The target is an aldehyde-activating protein from Pseudomonas, possibly a single domain of it, with the sequence: MSHQCECHRCIEEHRLGMEGPFGWVRLSSTKMILCQVSGCKRCPHASDHDLACTGSNEPGQRGSVYQ

The starting design is a minibinder of 94 residues: SRRARILRRIERLIVEAAGGSPRARRAVRRALRRLNRAEPDSRESDRLIEGLAIEIEIAANSGRTDPLRQARRRISNSPAARELLRLAIRLIPQ

Predicted starting complex, target first:
């Protein structure tokens, strides 16, 4: 069965989220989105499942939502 | 009181996210006192303060502040709430 992907790209493309006290918020705003391989939030793989895991939580990685 | 408990929770969340900075604590306490003075003892004010606590906790845990920016845009009639959100946006690390 297909894995339910919650990387940042999938959250945006599928409009995943919920209603909060001040309007709808995307899922990435309700919890930390972590790479399933490395556990690093700044890893490009957490941002887009088609990008390779770098194993790094350093800021400024190409393709990461954290610059 | 319940309101006082929520305000202390908000302070704790922001200050802990800011690394326990005494400067951050002073600024946040000042903003919370202003908010408490500005908001009457009413259901609507309680909902506002509860909503702020919810969103700030999520931001502190996620490291994302875009919902706080959205909240700040949606709140037009409470300068104290808008200032608290500005501080949270500035102090919560991403």
């Amino acid at each position: 069965m297909s894995h339910q992907c919650e990387c940042h790209r999938c959250i945006e493309e599928h409009r995943l989220g919920m209603e909060g006290p001040f309007g709808w918020v995307r899922l990435s705003s309700t919890k930390m989105i972590l790479c399933q391989v490395s556990g690093c939030k700044r890893c490009p793989h957490a941002s887009d499942h088609d990008l390779a895991c770098t194993g790094s939580n350093e800021p400024g990685q190409r393709g990461s939502v954290y610059q | 009181s319940r309101r006082a408990r929520i305000l202390r929770r908000i302070e704790r969340l922001i200050v802990e996210a800011a690394g326990g900075s005494p400067r951050a604590r002073r600024a946040v306490r000042r903003a919370l006192r202003r908010l408490n003075r500005a908001e009457p003892d009413s259901r609507e004010s309680d909902r506002l303060i509860e909503g702020l606590a919810i969103e700030i906790e999520i931001a502190a845990n996620s490291g994302r502040t875009d919902p706080l920016r959205q909240a700040r845009r949606r709140i037009s009639n409470s300068p104290a709430a808008r200032e608290l959100l500005r501080l949270a946006i500035r102090l919560i690390p991403q």

The site centres on a target loop containing Pro21 and Phe22, and continues through a strand bearing Trp24 and Val25 into a short helix with Ser29 and Thr30. Binder residues Leu48, Leu52, Glu55, Ala71 and Ile75 gather around target Phe22, while binder Gln70 and Arg74 hydrogen-bond to its backbone. Further along, binder Ile58 and Pro67 rest against the short helix, and binder Arg64, in the loop joining helices 3 and 4, lies against target Tyr66.

All structures here are computed, and every change in binding is a prediction rather than a measurement. Each variant of the binder is made from the running best, initially the starting design, and compared with it; its mutations are kept only if it takes that place.

Leu48Ile + Arg64Tyr is expected to hurt binding. Leu48, in helix 3, originally touches target Phe22, and the loop residue Arg64 touches target Tyr66. One mutation moves a side-chain branch closer to the backbone and the other exchanges a flexible cation for an aromatic ring. The variant cannot be placed reliably on the target, and either change could be responsible.

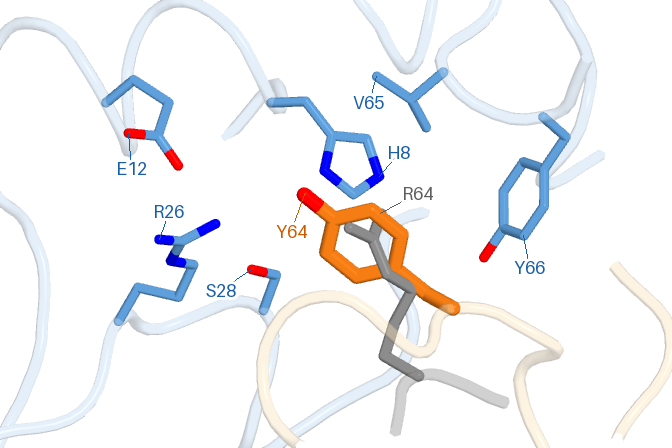
Arg64Tyr near target His8, Arg26, Val65 and Tyr66, with the old side chain in gray, the new one in orange and target residues in blue. In every panel, a dashed line is a polar contact in that particular model; the text follows the consensus of the predictions, so the two can differ.

With Glu55Arg, predicted binding is weaker. The glutamate, on helix 3, lies against target Pro21 and Phe22, whereas no dependable arrangement emerges for the arginine. A long, positively charged side chain may be a poor partner for this nonpolar part of the loop.

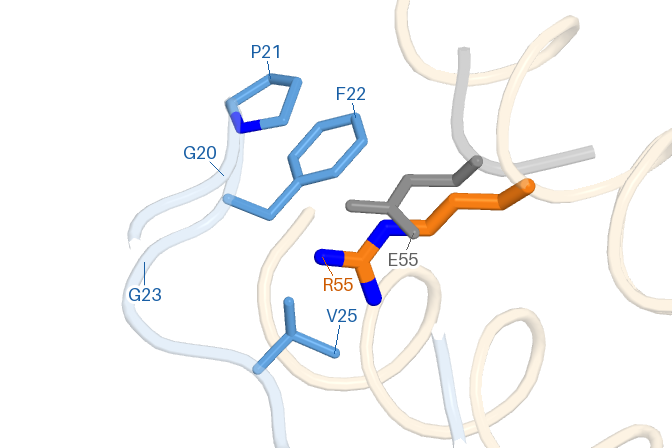
Glu55Arg beside target Pro21, Phe22 and Val25.

Glu55Lys + Ser62Ala greatly reduces predicted binding. It again puts a positive charge at the position facing target Pro21 and Phe22, and it removes the hydroxyl of Ser62, which grazes target Ser29, Lys31 and their neighbours from the end of helix 3. The bound geometry is uncertain, and the two effects cannot be separated.

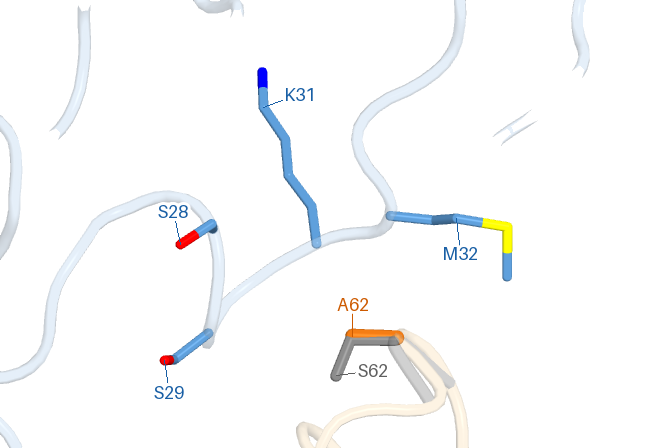
Ser62Ala, overlaid on the earlier design's pose, with target Ser28, Ser29, Lys31 and Met32.

Predicted binding is also reduced by Ser62Phe + Ile75Leu. A bulky ring replaces the lightly engaged serine, and the loop residue at 75, which rests on target Phe22, changes shape while staying hydrophobic. Crowding at position 62 is conceivable, but there is no trustworthy model of the complex to show it.

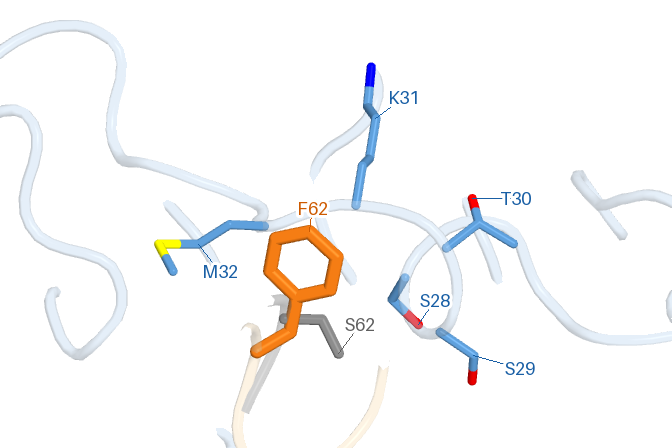
Ser62Phe and the target segment from Ser28 to Met32.

Asn61Leu + Gln94Ala gives weaker predicted binding. Asn61, in helix 3, only brushes target Met32, and the C-terminal Gln94 is in equally faint contact with target Arg42 and Tyr66. With both amides replaced by nonpolar groups, the binder has no well-defined placement. Such marginal starting contacts do not explain the loss.

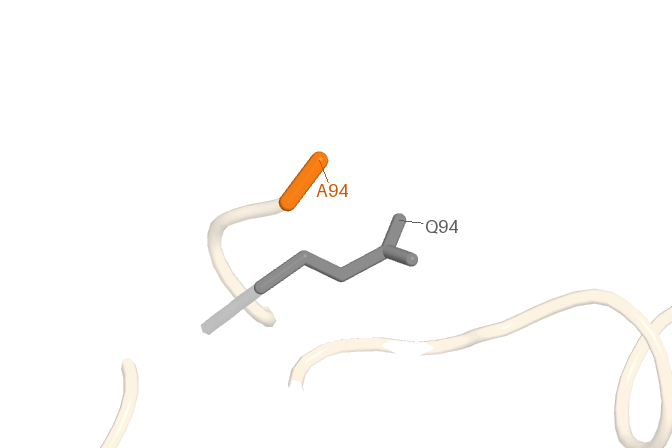
Gln94Ala, with no target residue near enough to be drawn.

Ser62Arg alone is expected to hurt binding severely. The serine sits at the edge of a target patch that includes Lys31 and Lys41, so arginine could bring both excess bulk and charge repulsion, although its position is unresolved. Since the variants carrying alanine and phenylalanine here also lose ground, a small polar residue may suit this position best.

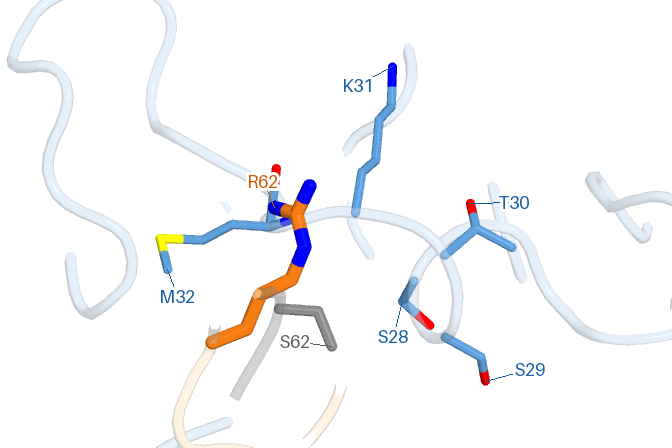
Ser62Arg alongside target Ser29, Thr30, Lys31 and Met32.

With Gly63Asp, predicted binding is much stronger, and the variant becomes the running best. The glycine in the binder's loop scarcely reaches target Lys41 and Tyr66. The aspartate settles against target Met32 and Lys41 and forms a salt bridge with the lysine. Nearby, binder Asn61 gains a main-chain hydrogen bond with the backbone of target Met32, and binder Ser62 bonds to the backbone of target Ser29 and touches Thr30. The charge pair plausibly anchors this whole stretch, outweighing a lost contact between binder Leu52 and target Phe22.

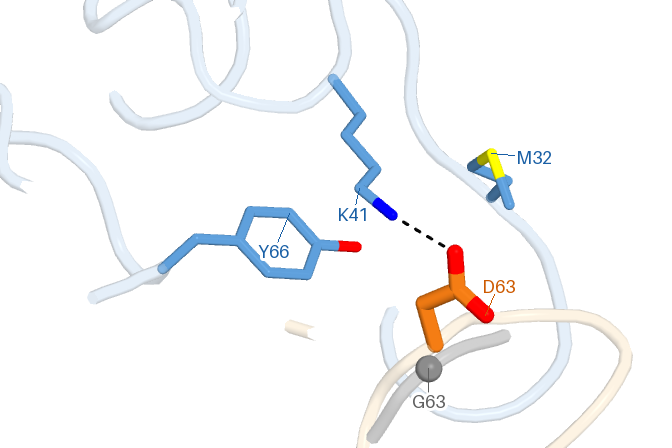
Gly63Asp with target Met32, Lys41 and Tyr66.

On this new background, Leu48Lys + Ile58Val makes predicted binding much weaker. Both positions are in helix 3, where Leu48 meets target Phe22 and Ile58 meets target Thr30. Charging the former and shortening the latter could each erode nonpolar packing, but the modelled complex is too uncertain to tell.

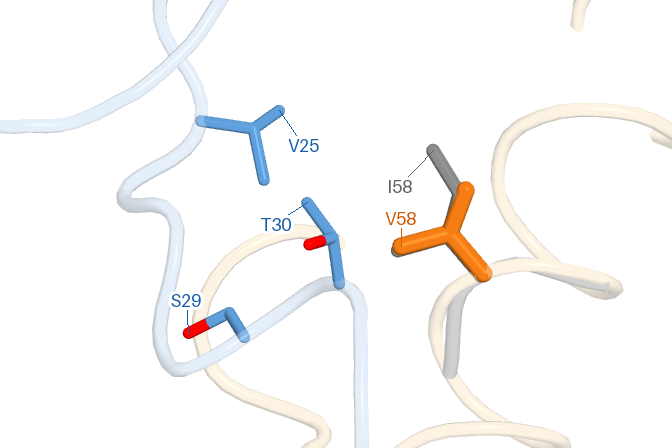
Ile58Val, superimposed on the earlier design's pose, near target Val25, Ser29 and Thr30.

Ile58Val + Gln70Ser likewise reduces predicted binding sharply. From helix 4, Gln70 hydrogen-bonds to the backbone of target Phe22 and Trp24 and lies against Gly23. Serine is probably too short to span that gap, though no reliable pose is available. Because this variant and the previous one both trim the residue facing target Thr30, the valine may also contribute.

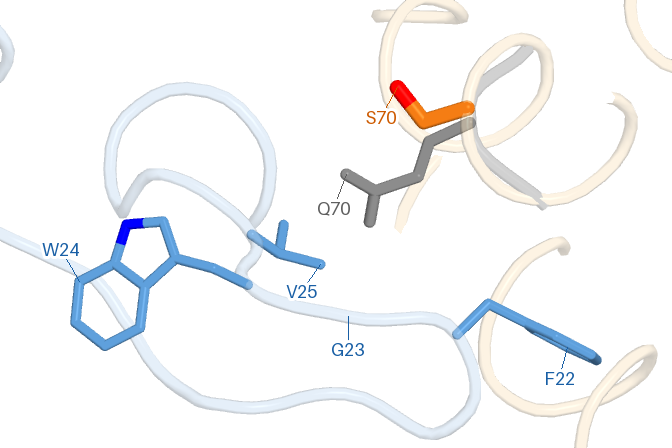
Gln70Ser, laid over the earlier design's pose, with target Phe22, Gly23, Trp24 and Val25.

Arg64Lys + Pro67Thr is expected to hurt binding greatly. Despite the like charge of target Arg26 nearby, Arg64 contacts target Ser29, Val65 and Tyr66 and hydrogen-bonds to the Val65 backbone. Lysine trades these for a bond to the backbone of target Ser28. In helix 4, threonine retains the proline's contact with target Val25 but not with Ser29. The backbone bonds from binder Asn61 to target Met32 and from binder Ser62 to target Tyr66 also disappear, suggesting that the region around the binder's loop is less well seated.

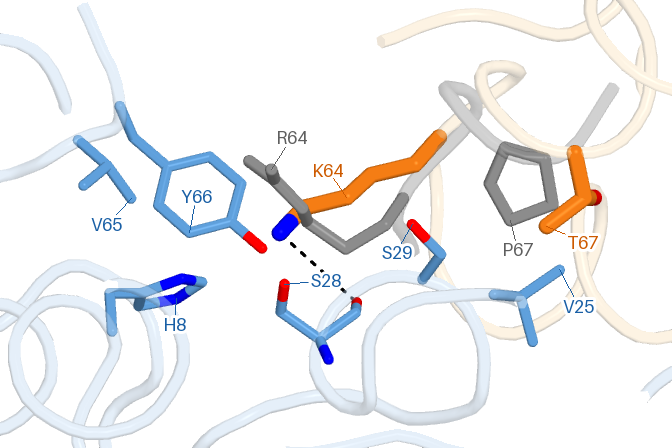
Arg64Lys + Pro67Thr among target Val25, Ser28, Ser29, Val65 and Tyr66.

For Glu55Tyr, predicted binding is reduced. The tyrosine extends the glutamate's contacts with target Pro21 and Phe22 to Gly20 and Val25, and hydrogen-bonds to the backbone of Phe22 and Gly23. Binder Leu52 also returns to target Phe22. Elsewhere, however, binder Asn61 loses its backbone bond to target Met32, and binder Ser62 and Pro67 no longer pack against target Ser29 and Val25, respectively. The local gain appears to come at the expense of the rest of the interface.

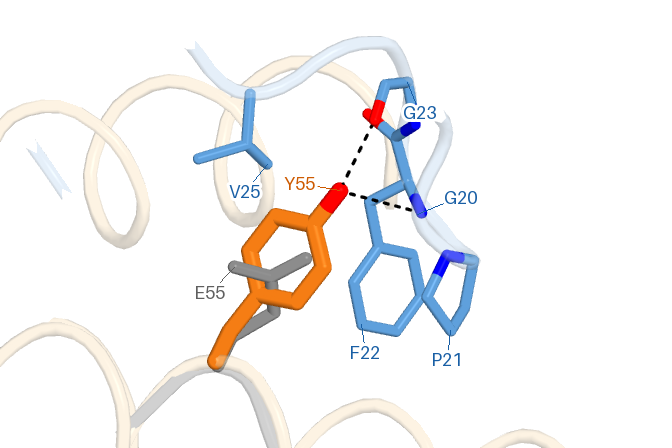
Glu55Tyr next to target Gly20, Pro21, Phe22, Gly23 and Val25.

Glu55Tyr + Ile58Met improves predicted binding, and both mutations join Asp63 in the running best. The tyrosine makes the same contacts as before, while methionine reaches beyond target Thr30 to Met18 and Val25. The contacts lost with tyrosine alone now survive, although binder Gln70 slips off target Gly23 and binder Gln94 loses a backbone hydrogen bond to target Arg42. Only Ile58Met distinguishes this variant from the previous one, so it is expected to help when Tyr55 is present. Its flexible, unbranched chain perhaps lets the ring fit without disturbing the binder's loop.

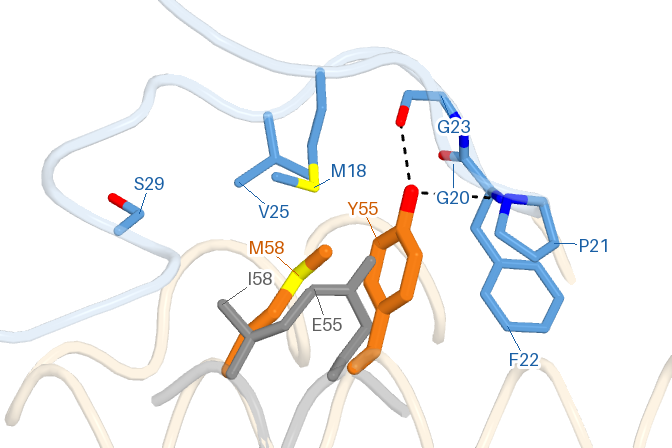
Glu55Tyr + Ile58Met with target Met18, Pro21, Phe22 and Val25.

Predicted binding is far weaker after Asp63Tyr. The aspartate lies against target Met32 and pairs with target Lys41, a salt bridge that a bulky, neutral tyrosine cannot form. No convincing bound arrangement is found, which supports the inference that a compact acidic residue holds this loop in place.

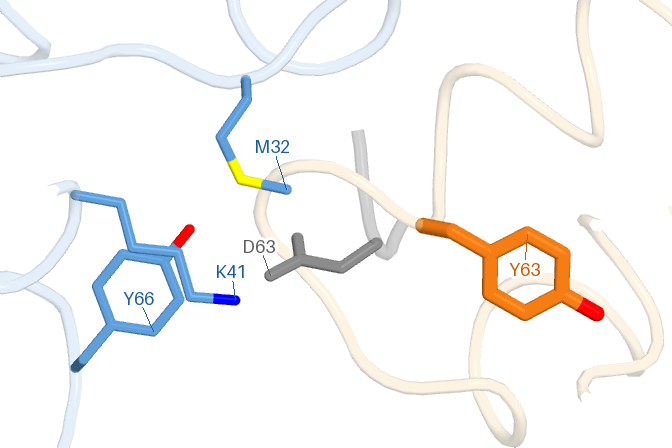
Asp63Tyr, overlaid on the earlier design's pose, beside target Met32, Lys41 and Tyr66.

Arg74Lys + Ile75Ala is expected to help binding, and both mutations are carried forward. At the end of helix 4, lysine keeps the arginine's packing against target Phe22 but not its hydrogen bond to the backbone. Alanine gives up the isoleucine's contact with the same residue and finds no lasting replacement. The contacts do not account for the gain, though they suggest that the lost interactions are dispensable here.

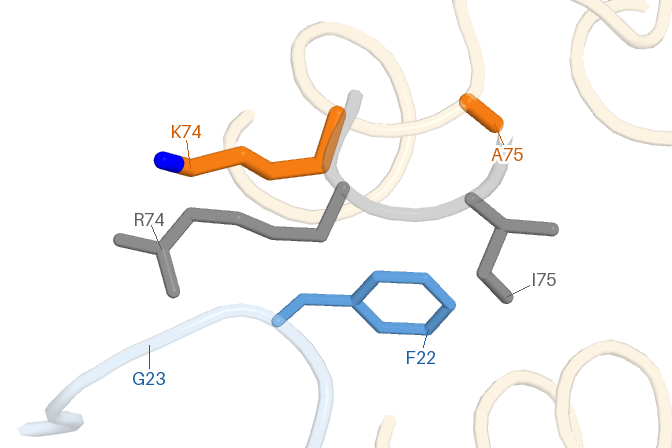
Arg74Lys + Ile75Ala near target Phe22 and Gly23.

With Gln70Ile, predicted binding is greatly reduced. Isoleucine has no polar group with which to reproduce the glutamine's hydrogen bonds to the backbone of target Phe22 and Trp24, and the binder's placement becomes doubtful. As a single mutation, it argues more directly than the earlier serine variant for a long side chain ending in an amide.

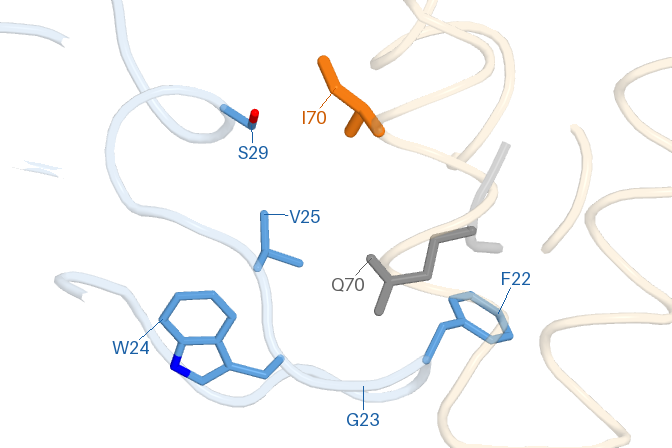
Gln70Ile, superimposed on the earlier design's pose, with target Phe22, Gly23 and Trp24.

Gly51Arg + Tyr55Arg leaves predicted binding much weaker. Gly51, a turn from Tyr55 along helix 3, only just meets target Pro21 and Phe22, while the tyrosine both covers that loop and bonds to its backbone. Where the arginines would lie is unclear; lost aromatic packing, crowding and added positive charge are all possible causes.

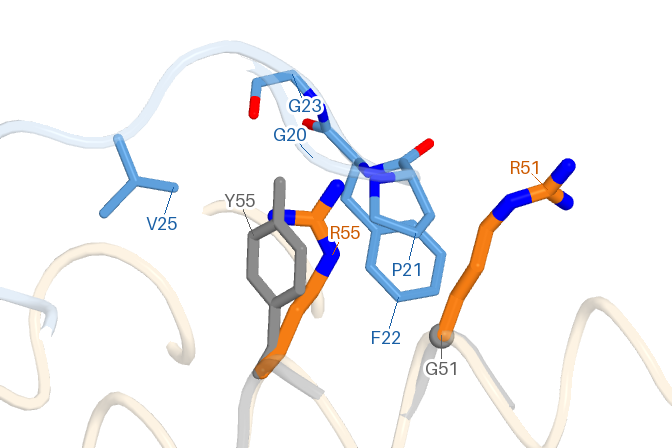
Gly51Arg + Tyr55Arg, laid over the earlier design's pose, near target Gly20, Pro21, Phe22 and Gly23.

A large reduction in predicted binding follows Tyr55Met + Gln70Tyr. Methionine still touches target Pro21 and Phe22, but lacks the tyrosine's hydrogen bonds and its reach to Gly20 and Val25. The new Tyr70 lies against target Phe22 and bonds to its backbone, without the glutamine's bond to Trp24. The binder shifts, separating its Leu52 from target Phe22 and its Met58 from target Met18, and breaking a hydrogen bond between its Arg64 and target Ser29. The original pair may therefore help to set the register of the whole interface.

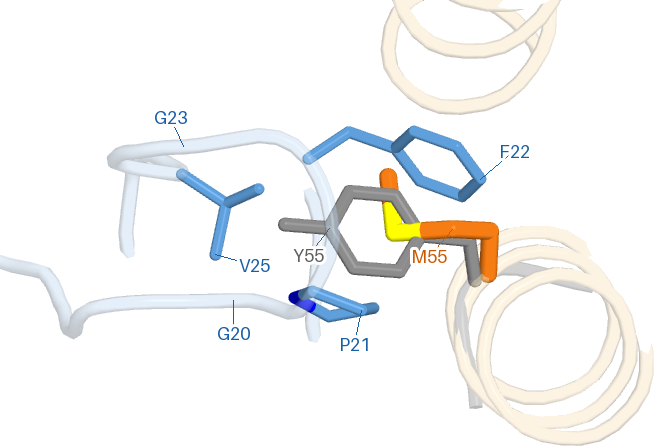
Tyr55Met beside target Gly20, Pro21, Phe22 and Val25.

Ile54Arg + Asp66Ser is expected to hurt binding substantially. Ile54, in helix 3, offers a nonpolar surface to target Pro21, while binder Asp66, in helix 4, forms a salt bridge with target Arg26 and a hydrogen bond with Ser29. The variant has no credible docked position. Either the charge introduced beside the proline or the charge removed opposite the target's arginine could explain the result.

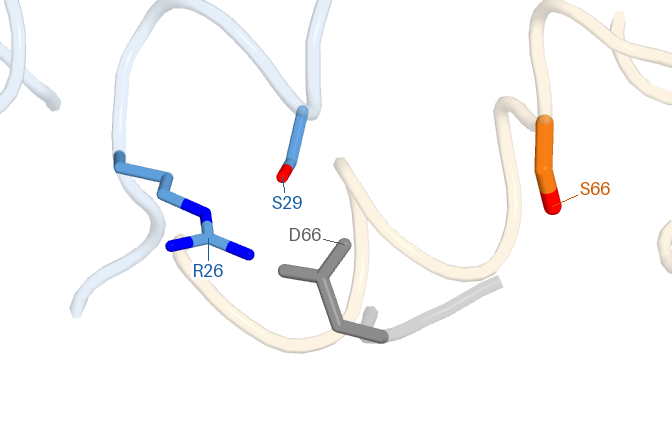
Asp66Ser, overlaid on the earlier design's pose, with target Arg26 and Ser29.

The best design overall carries Glu55Tyr + Ile58Met + Gly63Asp + Arg74Lys + Ile75Ala. Its interface is modelled with confidence, and its predicted binding is much stronger than that of the starting design. Its sequence is: SRRARILRRIERLIVEAAGGSPRARRAVRRALRRLNRAEPDSRESDRLIEGLAIYIEMAANSDRTDPLRQARRKASNSPAARELLRLAIRLIPQ

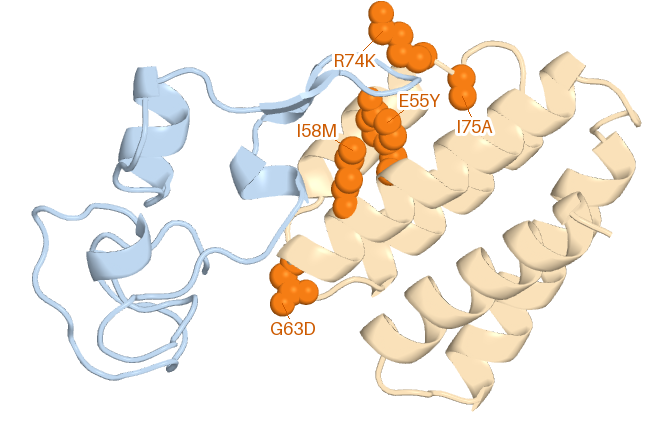
The whole final complex, with the target in pale blue, the binder in pale orange and the side chains that differ from the start as orange spheres.

Taken together, the predictions favor a binder that surrounds target Pro21 and Phe22 with nonpolar groups, here Leu48, Leu52, Ile54 and Ala71, while hydrogen-bonding to the adjacent target backbone through a glutamine at 70 and a tyrosine at 55. The tyrosine is favored only in company with methionine at 58, which extends the packing to target Met18 and Val25. At the edge of this patch, lysine and alanine at binder positions 74 and 75 are preferred as a pair.

Across the rest of the site, the predictions favor a compact acid at binder position 63 to meet target Lys41, and a small polar serine at 62. They also support keeping binder Asn61, Arg64, Pro67 and the Asp66 that pairs with target Arg26, although these are changed only in double mutants. The changes to avoid are positive charge at 55 or 62, a bulky neutral ring at 63, loss of the amide at 70, and any added contact around target Phe22 that costs the binder its hold on target Ser29 and Met32.